Reviewing a nanobody against the open sheet of a phage cupin-barrel protein

The target is a cupin 2 conserved barrel domain-containing protein from Caudoviricetes sp., and the site considered here is a face of its β-sheet. Such a surface poses a mixed chemical problem. Isoleucine, leucine, tyrosine and phenylalanine side chains offer greasy and aromatic contact, but asparagine, glutamate, glutamine and lysine sit among them, with aspartates in a nearby loop. A binder has to cover the apolar patches without leaving the polar and charged groups poorly matched. The binder is a nanobody, which meets the sheet mainly through its three variable loops, CDR1, CDR2 and CDR3.

Target sequence: MDIGNLGFKQEIVDDIIYREFEPTMDEDQLYWHKDAANRLIYVIEGEGWKLQMDNEIPFTLTENCEYFIQKETFHRLHLGKSKLILKIQEF

Starting nanobody sequence: QVQLVESGGGLVQPRGSLRLSCAASGFTSSNYISSWYRQAPGKEREMVSTISSNGEYINYSDSVKGRFTISRDNAKNTVYLHMNSLKPEDTAVYYCNAIYGRGNPWGQGTQVTVSS

This is the structural model for those sequences.
């Protein structure tokens, strides 16, 4: 995994994107954005992190749960208290 | 120990149908994302279809849309790939995979051969 300019590490293995966020990263790096692909997200670990979809209130990301982000939909993460590790499939 | 075991492959004529099964054992819940991949000789493995743990989100590659259907039976921890209108280009070893906690188990594969 590499730490990028966006404050997270990312590695792709067998078309699965692994992302790791540190709780000490600058929260300004967790900006609103949209992606060209649909994403199915599985939470490996993380405490206190929230996902916010466009026009919705943030909700807590729970370990061993999956979440869907529709393509071309603005979303952002809210900083948690621990390392956040995600598996992401795009399609 | 978690395992995925594929079954249902075989030899089939063009325009025929097959149903593949991916049985999960050693899983303590049905909270896993499952995908079918395939690999033809001399080619890279490619994604065929993905299904979320509750079946709410399903994706297909463009090459199989309209011909293949993925489904799951969580009481049996089994994911299915219903393949219709098979073509020689569908000839491959089909693998199932799961995203399950920290692990990404893969099955050993099942051969599908579509003869001319």
């Amino acid at each position: 995994m590499d730490i990028g300019n966006l404050g997270f590490k990312q590695e792709i293995v067998d078309d699965i994107i692994y992302r790791e966020f540190e709780p000490t990263m600058d929260e300004d790096q967790l900006y609103w954005h949209k992606d060209a692909a649909n994403r199915l997200i599985y939470v490996i670990e993380g405490e206190g992190w929230k996902l916010q979809m466009d026009n919705e209130i943030p909700f807590t990301l729970t370990e061993n749960c999956e979440y869907f982000i529709q393509k071309e939909t603005f979303h952002r993460l809210h900083l948690g208290k621990s390392k956040l590790i995600l598996k992401i499939q795009e399609f | 120990q978690v395992q995925l075991v594929e079954s249902g492959g075989g030899l089939v004529q063009p325009r025929g149908s097959l149903r593949l099964s991916c049985a999960a054992s050693g899983f303590t819940s049905s909270n896993y994302i499952s995908s079918w991949y395939r690999q033809a000789p001399g080619k890279e493995r490619e994604m065929v279809s993905t299904i979320s743990s509750n079946g709410e989100y399903i994706n297909y590659s463009d090459s199989v849309k309209g011909r293949f259907t993925i489904s799951r039976d969580n009481a049996k921890n089994t994911v299915y790939l219903h393949m219709n209108s098979l073509k020689p280009e569908d000839t491959a070893v089909y693998y199932c995979n799961a995203i399950y906690g920290r692990g990404n188990p893969w099955g050993q594969g099942t051969q599908v051969t579509v003869s001319s």

Residues are numbered sequentially along each chain, not by an antibody scheme. Every structure and every binding outcome described here came from computation; none was measured at the bench. Each round was compared with the working design, meaning the best one so far.

Round 1 combined N31S and S53H with I99T. In the starting nanobody, the side chain of Asn31 in CDR1 hydrogen-bonded to the backbone of target Asn64. Ser53 in CDR2 bonded to target Glu66 through both backbone and side chain, and Ile99 in CDR3 lay against target Ile16, Tyr42, Lys87 and Gln89. Under the triple variant, interaction with the target was predicted to be strongly disfavoured, so the start remained the working design. The model gave no dependable placement for the new side chains. Threonine's smaller, more polar side chain may have covered the apolar patch less well, but the three effects cannot be separated.

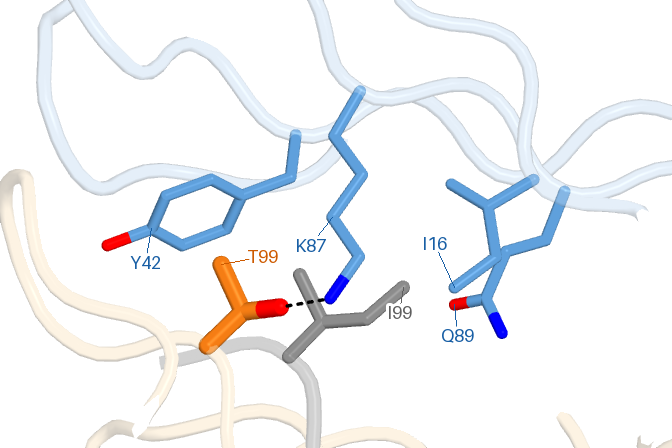
Close-up of I99T, with the old side chain in gray, the new one in orange and target residues Ile16, Tyr42, Lys87 and Gln89 in blue. The close-ups each come from a single predicted structure, whose polar contacts are dashed; some don't hold up in repeat predictions, and the text doesn't count them.

Round 2 combined Y57V, R102S and G103F. Tyr57 in CDR2 rested on target Phe68. In CDR3, Arg102 touched target Ile44, formed a salt bridge with target Glu45 and made a backbone hydrogen bond to target Lys87, to which Gly103 also bonded through its backbone. The combination was predicted to render the binder far less potent than the working design, and it was dropped. None of the three replacements was placed reliably. Serine cannot supply arginine's charge opposite Glu45, which may have contributed, though the blame cannot be divided.

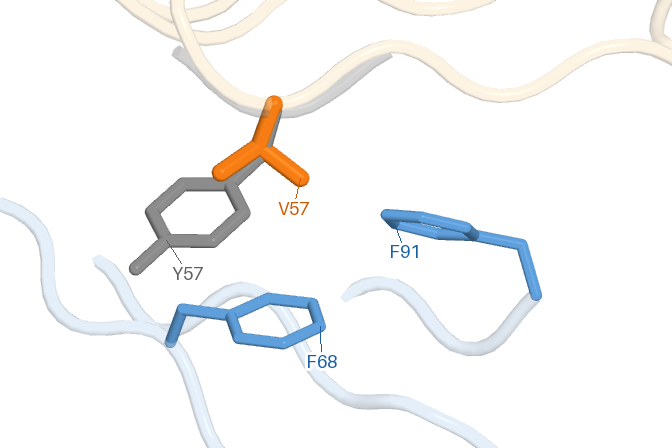
Close-up of Y57V, laid onto the earlier design's pose, with target residues Phe68 and Phe91.

Round 3 made one swap, Y57F, at the same CDR2 residue facing target Phe68. Applied to this binder, it yielded a predicted tighter binder of the target and became the working design. Phe57 now reached target Asn38, Leu40, Phe68 and Phe91, and binder Thr50 also met Phe91. In exchange, Ile33 lost its contact with target Tyr42, Ser35 its hydrogen bond to Gln89, and Asn104 its packing against Lys87. The likely gain is an aromatic ring without a hydroxyl, well suited to a largely apolar pocket.

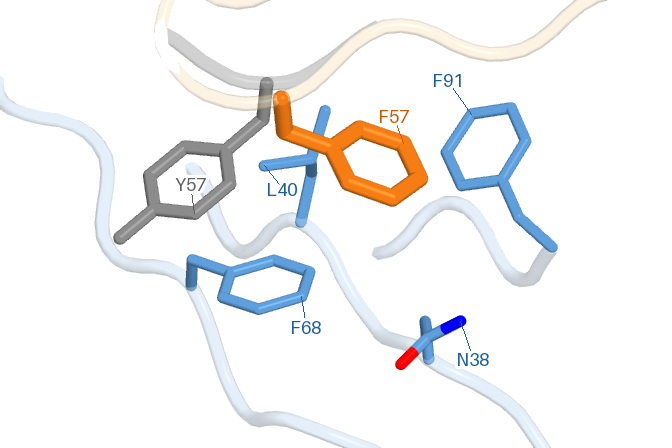
Close-up of Y57F, with target residues Asn38, Leu40, Phe68 and Phe91.

Round 4 tried G101R in CDR3. Gly101 had no side chain to offer, but its backbone hydrogen-bonded to target Tyr42 and Lys87. With G101R in place, the binder's engagement with the target was predicted to be severely impaired, and the glycine stayed. Arg101 had no trustworthy position in the model. Its broad head group may have been hard to accommodate here.

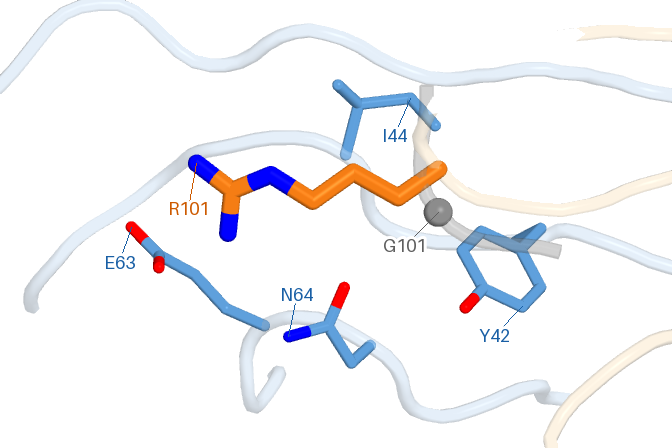
Close-up of G101R, with target residues Tyr42, Ile44, Glu63 and Asn64.

Round 5 returned to CDR2 with F57I, replacing the phenylalanine that touched target Asn38, Leu40, Phe68 and Phe91. The complex was predicted to form far less readily after this swap, so Phe57 was kept. No firm contacts could be assigned to Ile57. Isoleucine is apolar but has no ring, which suggests that aromaticity matters beside Phe68 and Phe91, not greasiness alone.

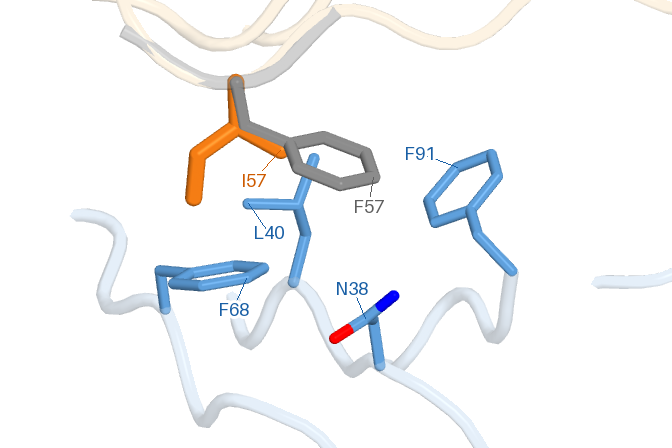
Close-up of F57I, laid onto the earlier design's pose, with target residues Asn38, Leu40, Phe68 and Phe91.

Round 6 tested G101F, again at the CDR3 glycine whose backbone bonded to target Tyr42 and Lys87. The working design was predicted to be by far the better binder, and it stood unchanged. The phenylalanine's position was unresolved. A bulky, rigid ring may simply fit badly at this point.

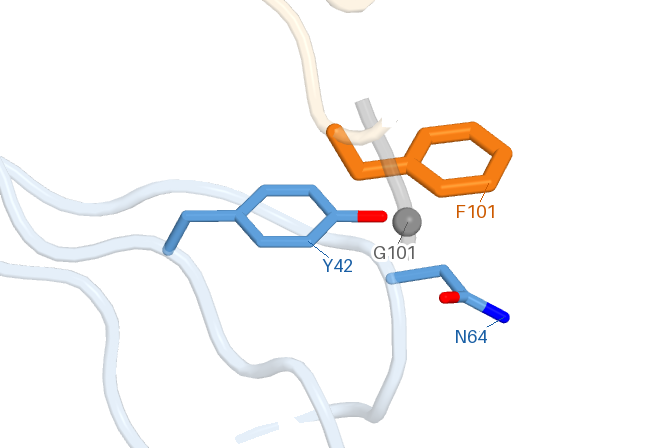
Close-up of G101F, with target residues Tyr42 and Asn64.

Round 7 joined F57A, I99L and N104L. Phe57 held its four-residue contact, and Ile99 still covered target Ile16, Tyr42, Lys87 and Gln89. Asn104 in CDR3 touched Ile16 and hydrogen-bonded to Tyr18 and Lys87. Under this variant, interaction with the target was predicted to be heavily disfavoured, and all three swaps were discarded. None of the new side chains settled in the model. Alanine gives up the whole ring at 57, a plausible cost, but the round does not show how much each swap contributed.

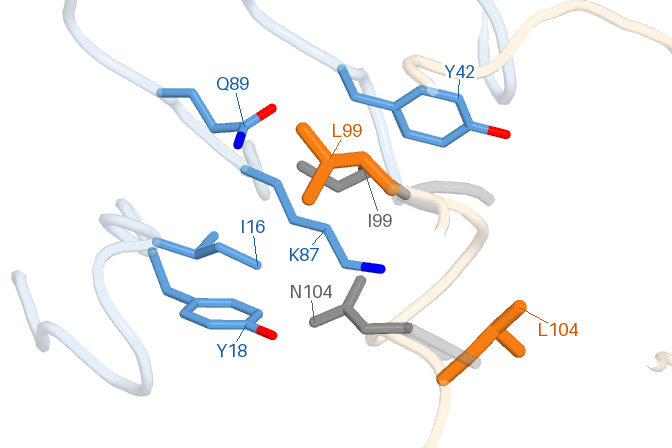
Close-up of I99L and N104L, laid onto the earlier design's pose, with target residues Ile16, Tyr18, Tyr42, Lys87 and Gln89.

Round 8 isolated position 99 with I99N, at the CDR3 isoleucine lying against target Ile16, Tyr42, Lys87 and Gln89. The swap was predicted to make the binder much less potent than the working design, which kept Ile99. Asn99 had no well-defined contacts. A polar amide is probably a poor substitute for an apolar side chain against Ile16 and Tyr42.

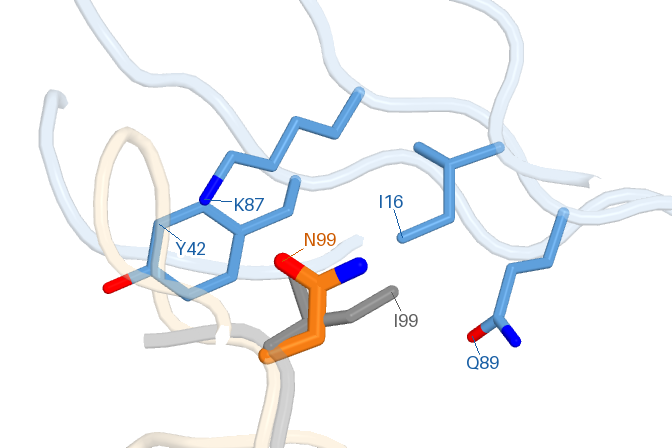
Close-up of I99N, laid onto the earlier design's pose, with target residues Ile16, Tyr42, Lys87 and Gln89.

Round 9 placed lysine at the CDR3 glycine, G101K, where the backbone bonds to target Tyr42 and Lys87 were again at stake. This yielded a predicted tighter binder, and G101K was carried forward. Both backbone bonds survived, and the new side chain lay against target Asn64. A slender, polar chain may suit that polar neighbor, though the contacts do not fully explain why lysine was accepted and arginine was not.

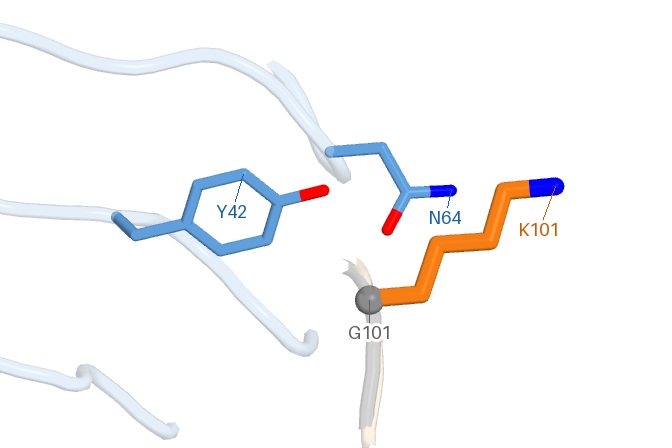
Close-up of G101K, with target residues Tyr42 and Asn64.

Round 10 combined I33K, F57W and Y100W. Ile33 in CDR1 touched target Leu40 and Glu66, Phe57 kept its aromatic contacts, and Tyr100 in CDR3 only brushed Tyr42 and Lys87. With all three swaps, engagement with the target was predicted to be greatly impaired, and the working design was retained. The model could not place the replacements with confidence. Lysine's charge may sit poorly against Leu40, and tryptophan may be too large at 57, but the round cannot apportion the loss.

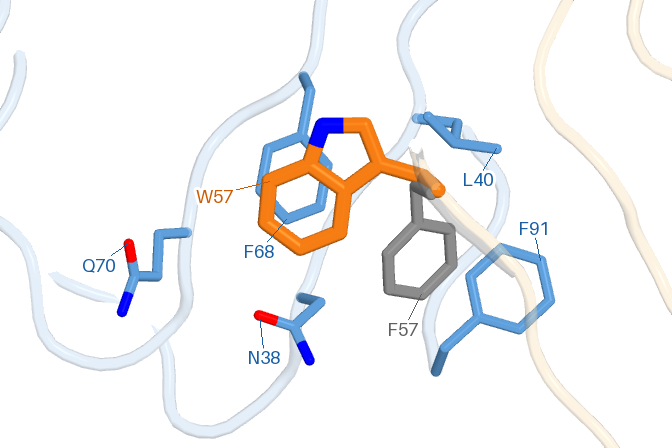
Close-up of F57W, laid onto the earlier design's pose, with target residues Asn38, Leu40, Phe68, Gln70 and Phe91.

Round 11 examined R102Y alone. Arg102 touched target Ile44 and held a salt bridge with Glu45. The complex was predicted to form far less readily with tyrosine, so the arginine stayed. Tyr102 made only slight contact with target Lys87. Ser35 and Tyr37 of the binder gained hydrogen bonds to Gln89, and binder Arg45 gained a salt bridge with Asp14, while Thr50, Ser52 and Phe57 lost contacts with Phe91, Leu40 and Asn38 respectively. The likeliest cost is the lost charge pairing with Glu45, which neutral tyrosine cannot restore.

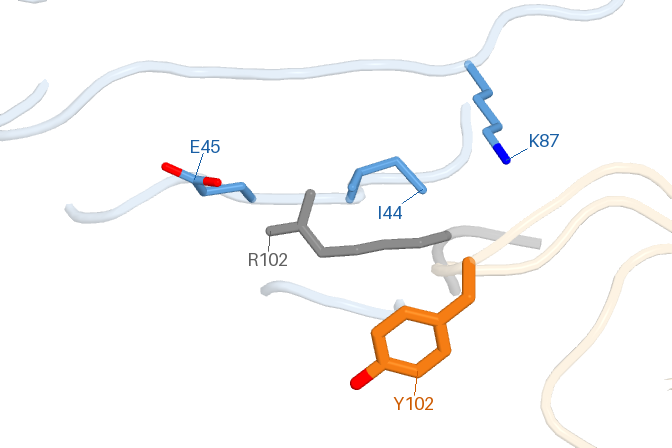
Close-up of R102Y, with target residues Ile44, Glu45 and Lys87.

Round 12 tried G103D, at a CDR3 residue whose backbone hydrogen-bonded to target Lys87. The working design was predicted to be matched, not surpassed, so Gly103 was kept. Asp103 preserved the backbone bond, but its side chain formed no salt bridge in this model, which may be why the added charge brought no advantage.

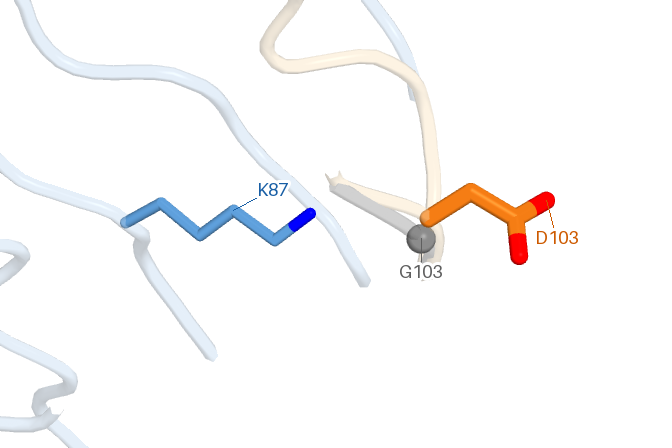
Close-up of G103D, with target residue Lys87.

Round 13 put asparagine at the CDR1 isoleucine, I33N, where the old side chain met target Leu40 and Glu66. Under this variant, interaction with the target was predicted to be strongly disfavoured, and Ile33 remained. Asn33 found no stable place in the model. Exchanging an apolar side chain for a polar one probably weakened the fit against Leu40.

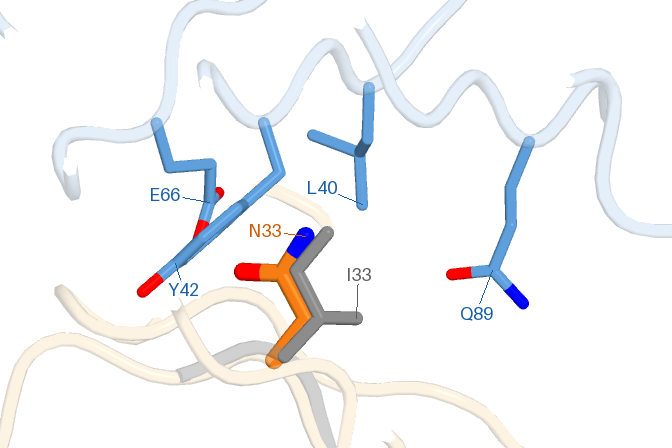
Close-up of I33N, laid onto the earlier design's pose, with target residues Leu40, Tyr42, Glu66 and Gln89.

Round 14 combined N59F, G103D and N104P. Asn59 in CDR2 touched target Phe91, Gly103 made its backbone bond to Lys87, and Asn104 touched Ile16 while bonding to Tyr18 and Lys87. Together the swaps were predicted to make the binder more potent than the working design, and all three were carried forward. Phe59 kept the contact with Phe91, Asp103 now formed a salt bridge with Lys87, and Pro104 made no lasting contact. Elsewhere, Ser35 bonded to Gln89, the Tyr100 backbone to Lys87, and Trp106 to Asp14; Phe57 lost Asn38, and Lys101 lost its backbone bonds to Tyr42 and Lys87. Opposite charges at Asp103 and Lys87 plausibly helped, but aspartate alone had not, so the credit belongs to the set.

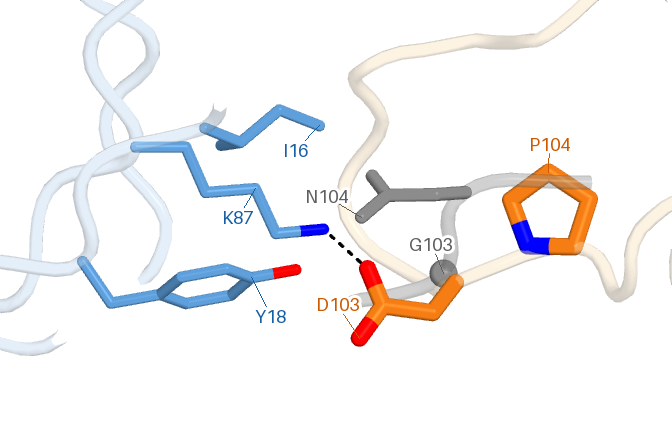
Close-up of G103D and N104P, with target residues Ile16, Tyr18 and Lys87.

Round 15 tried Y100L at the CDR3 tyrosine whose backbone now bonded to target Lys87. It yielded a predicted much looser binder, so Tyr100 was kept. Leu100 had no reliable placement. Because the recorded bond came from the backbone, the contacts do not explain the size of the loss; the missing aromatic, polar side chain is only a possible cause.

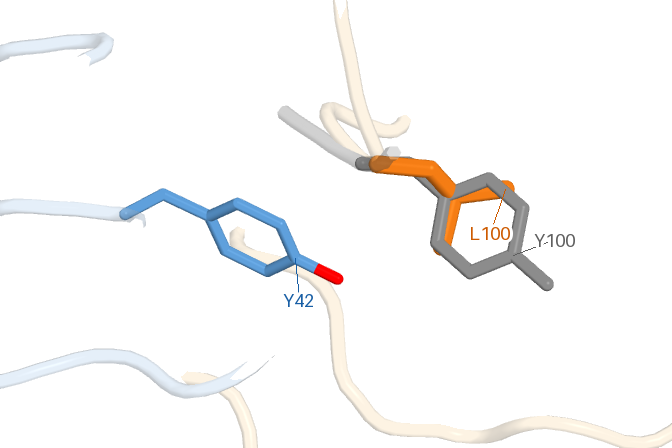
Close-up of Y100L, laid onto the earlier design's pose, with target residue Tyr42.

Round 16 replaced the CDR3 lysine with asparagine, K101N, where the old side chain lay against target Asn64. Engagement with the target was predicted to be preserved at about the same level, so the working design kept Lys101. Asn101 retained the contact and added a hydrogen bond to Asn64. That extra bond brought no predicted advantage, and both polar side chains appear to suit this spot.

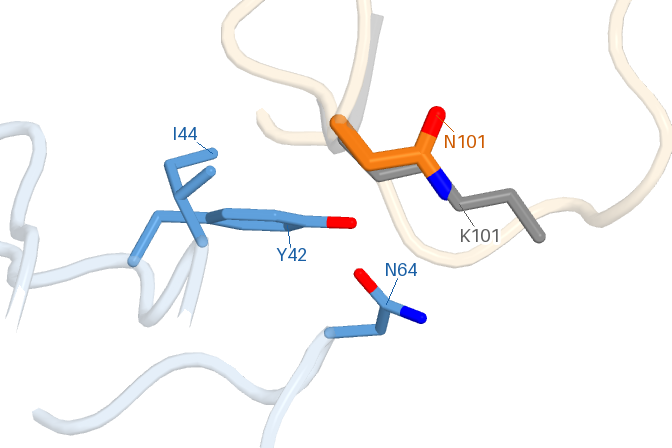
Close-up of K101N, with target residues Tyr42, Ile44 and Asn64.

The best design overall was therefore the one reached in round 14, carrying Y57F, N59F, G101K, G103D and N104P. It was predicted to bind far better than the start.

Final nanobody sequence: QVQLVESGGGLVQPRGSLRLSCAASGFTSSNYISSWYRQAPGKEREMVSTISSNGEFIFYSDSVKGRFTISRDNAKNTVYLHMNSLKPEDTAVYYCNAIYKRDPPWGQGTQVTVSS

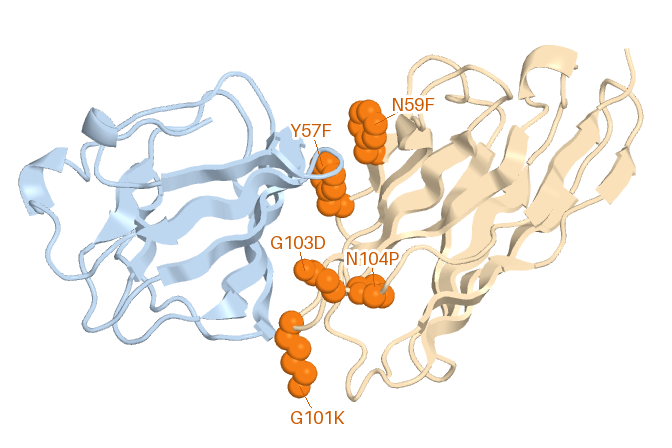
The whole final complex, with the target in pale blue, the binder in pale orange and the side chains that differ from the start shown as orange spheres.

For this target, the predictions favor an apolar and aromatic core framed by polar and charged contacts. Position 57 wants phenylalanine, close to Leu40, Phe68 and Phe91: tyrosine was weaker, isoleucine failed alone, and valine, alanine and tryptophan appeared only in failed combinations. Positions 33 and 99 favor isoleucine, and asparagine should be avoided at both. Position 101 accepts lysine or asparagine near Asn64, but not arginine or phenylalanine. Arg102 is worth keeping, since tyrosine there was costly, although its earlier contacts with Ile44 and Glu45 are not among the steady ones in the final model. Tyr100 also merits keeping, for reasons less clear. Aspartate at 103 can pair with Lys87, but its benefit appeared only alongside Phe59 and Pro104, so those three are best treated as a set until they are tested apart. Ser53, with its bonds to Glu66, and Asn31 are sensible to retain, but the only evidence against changing them comes from a mixed round.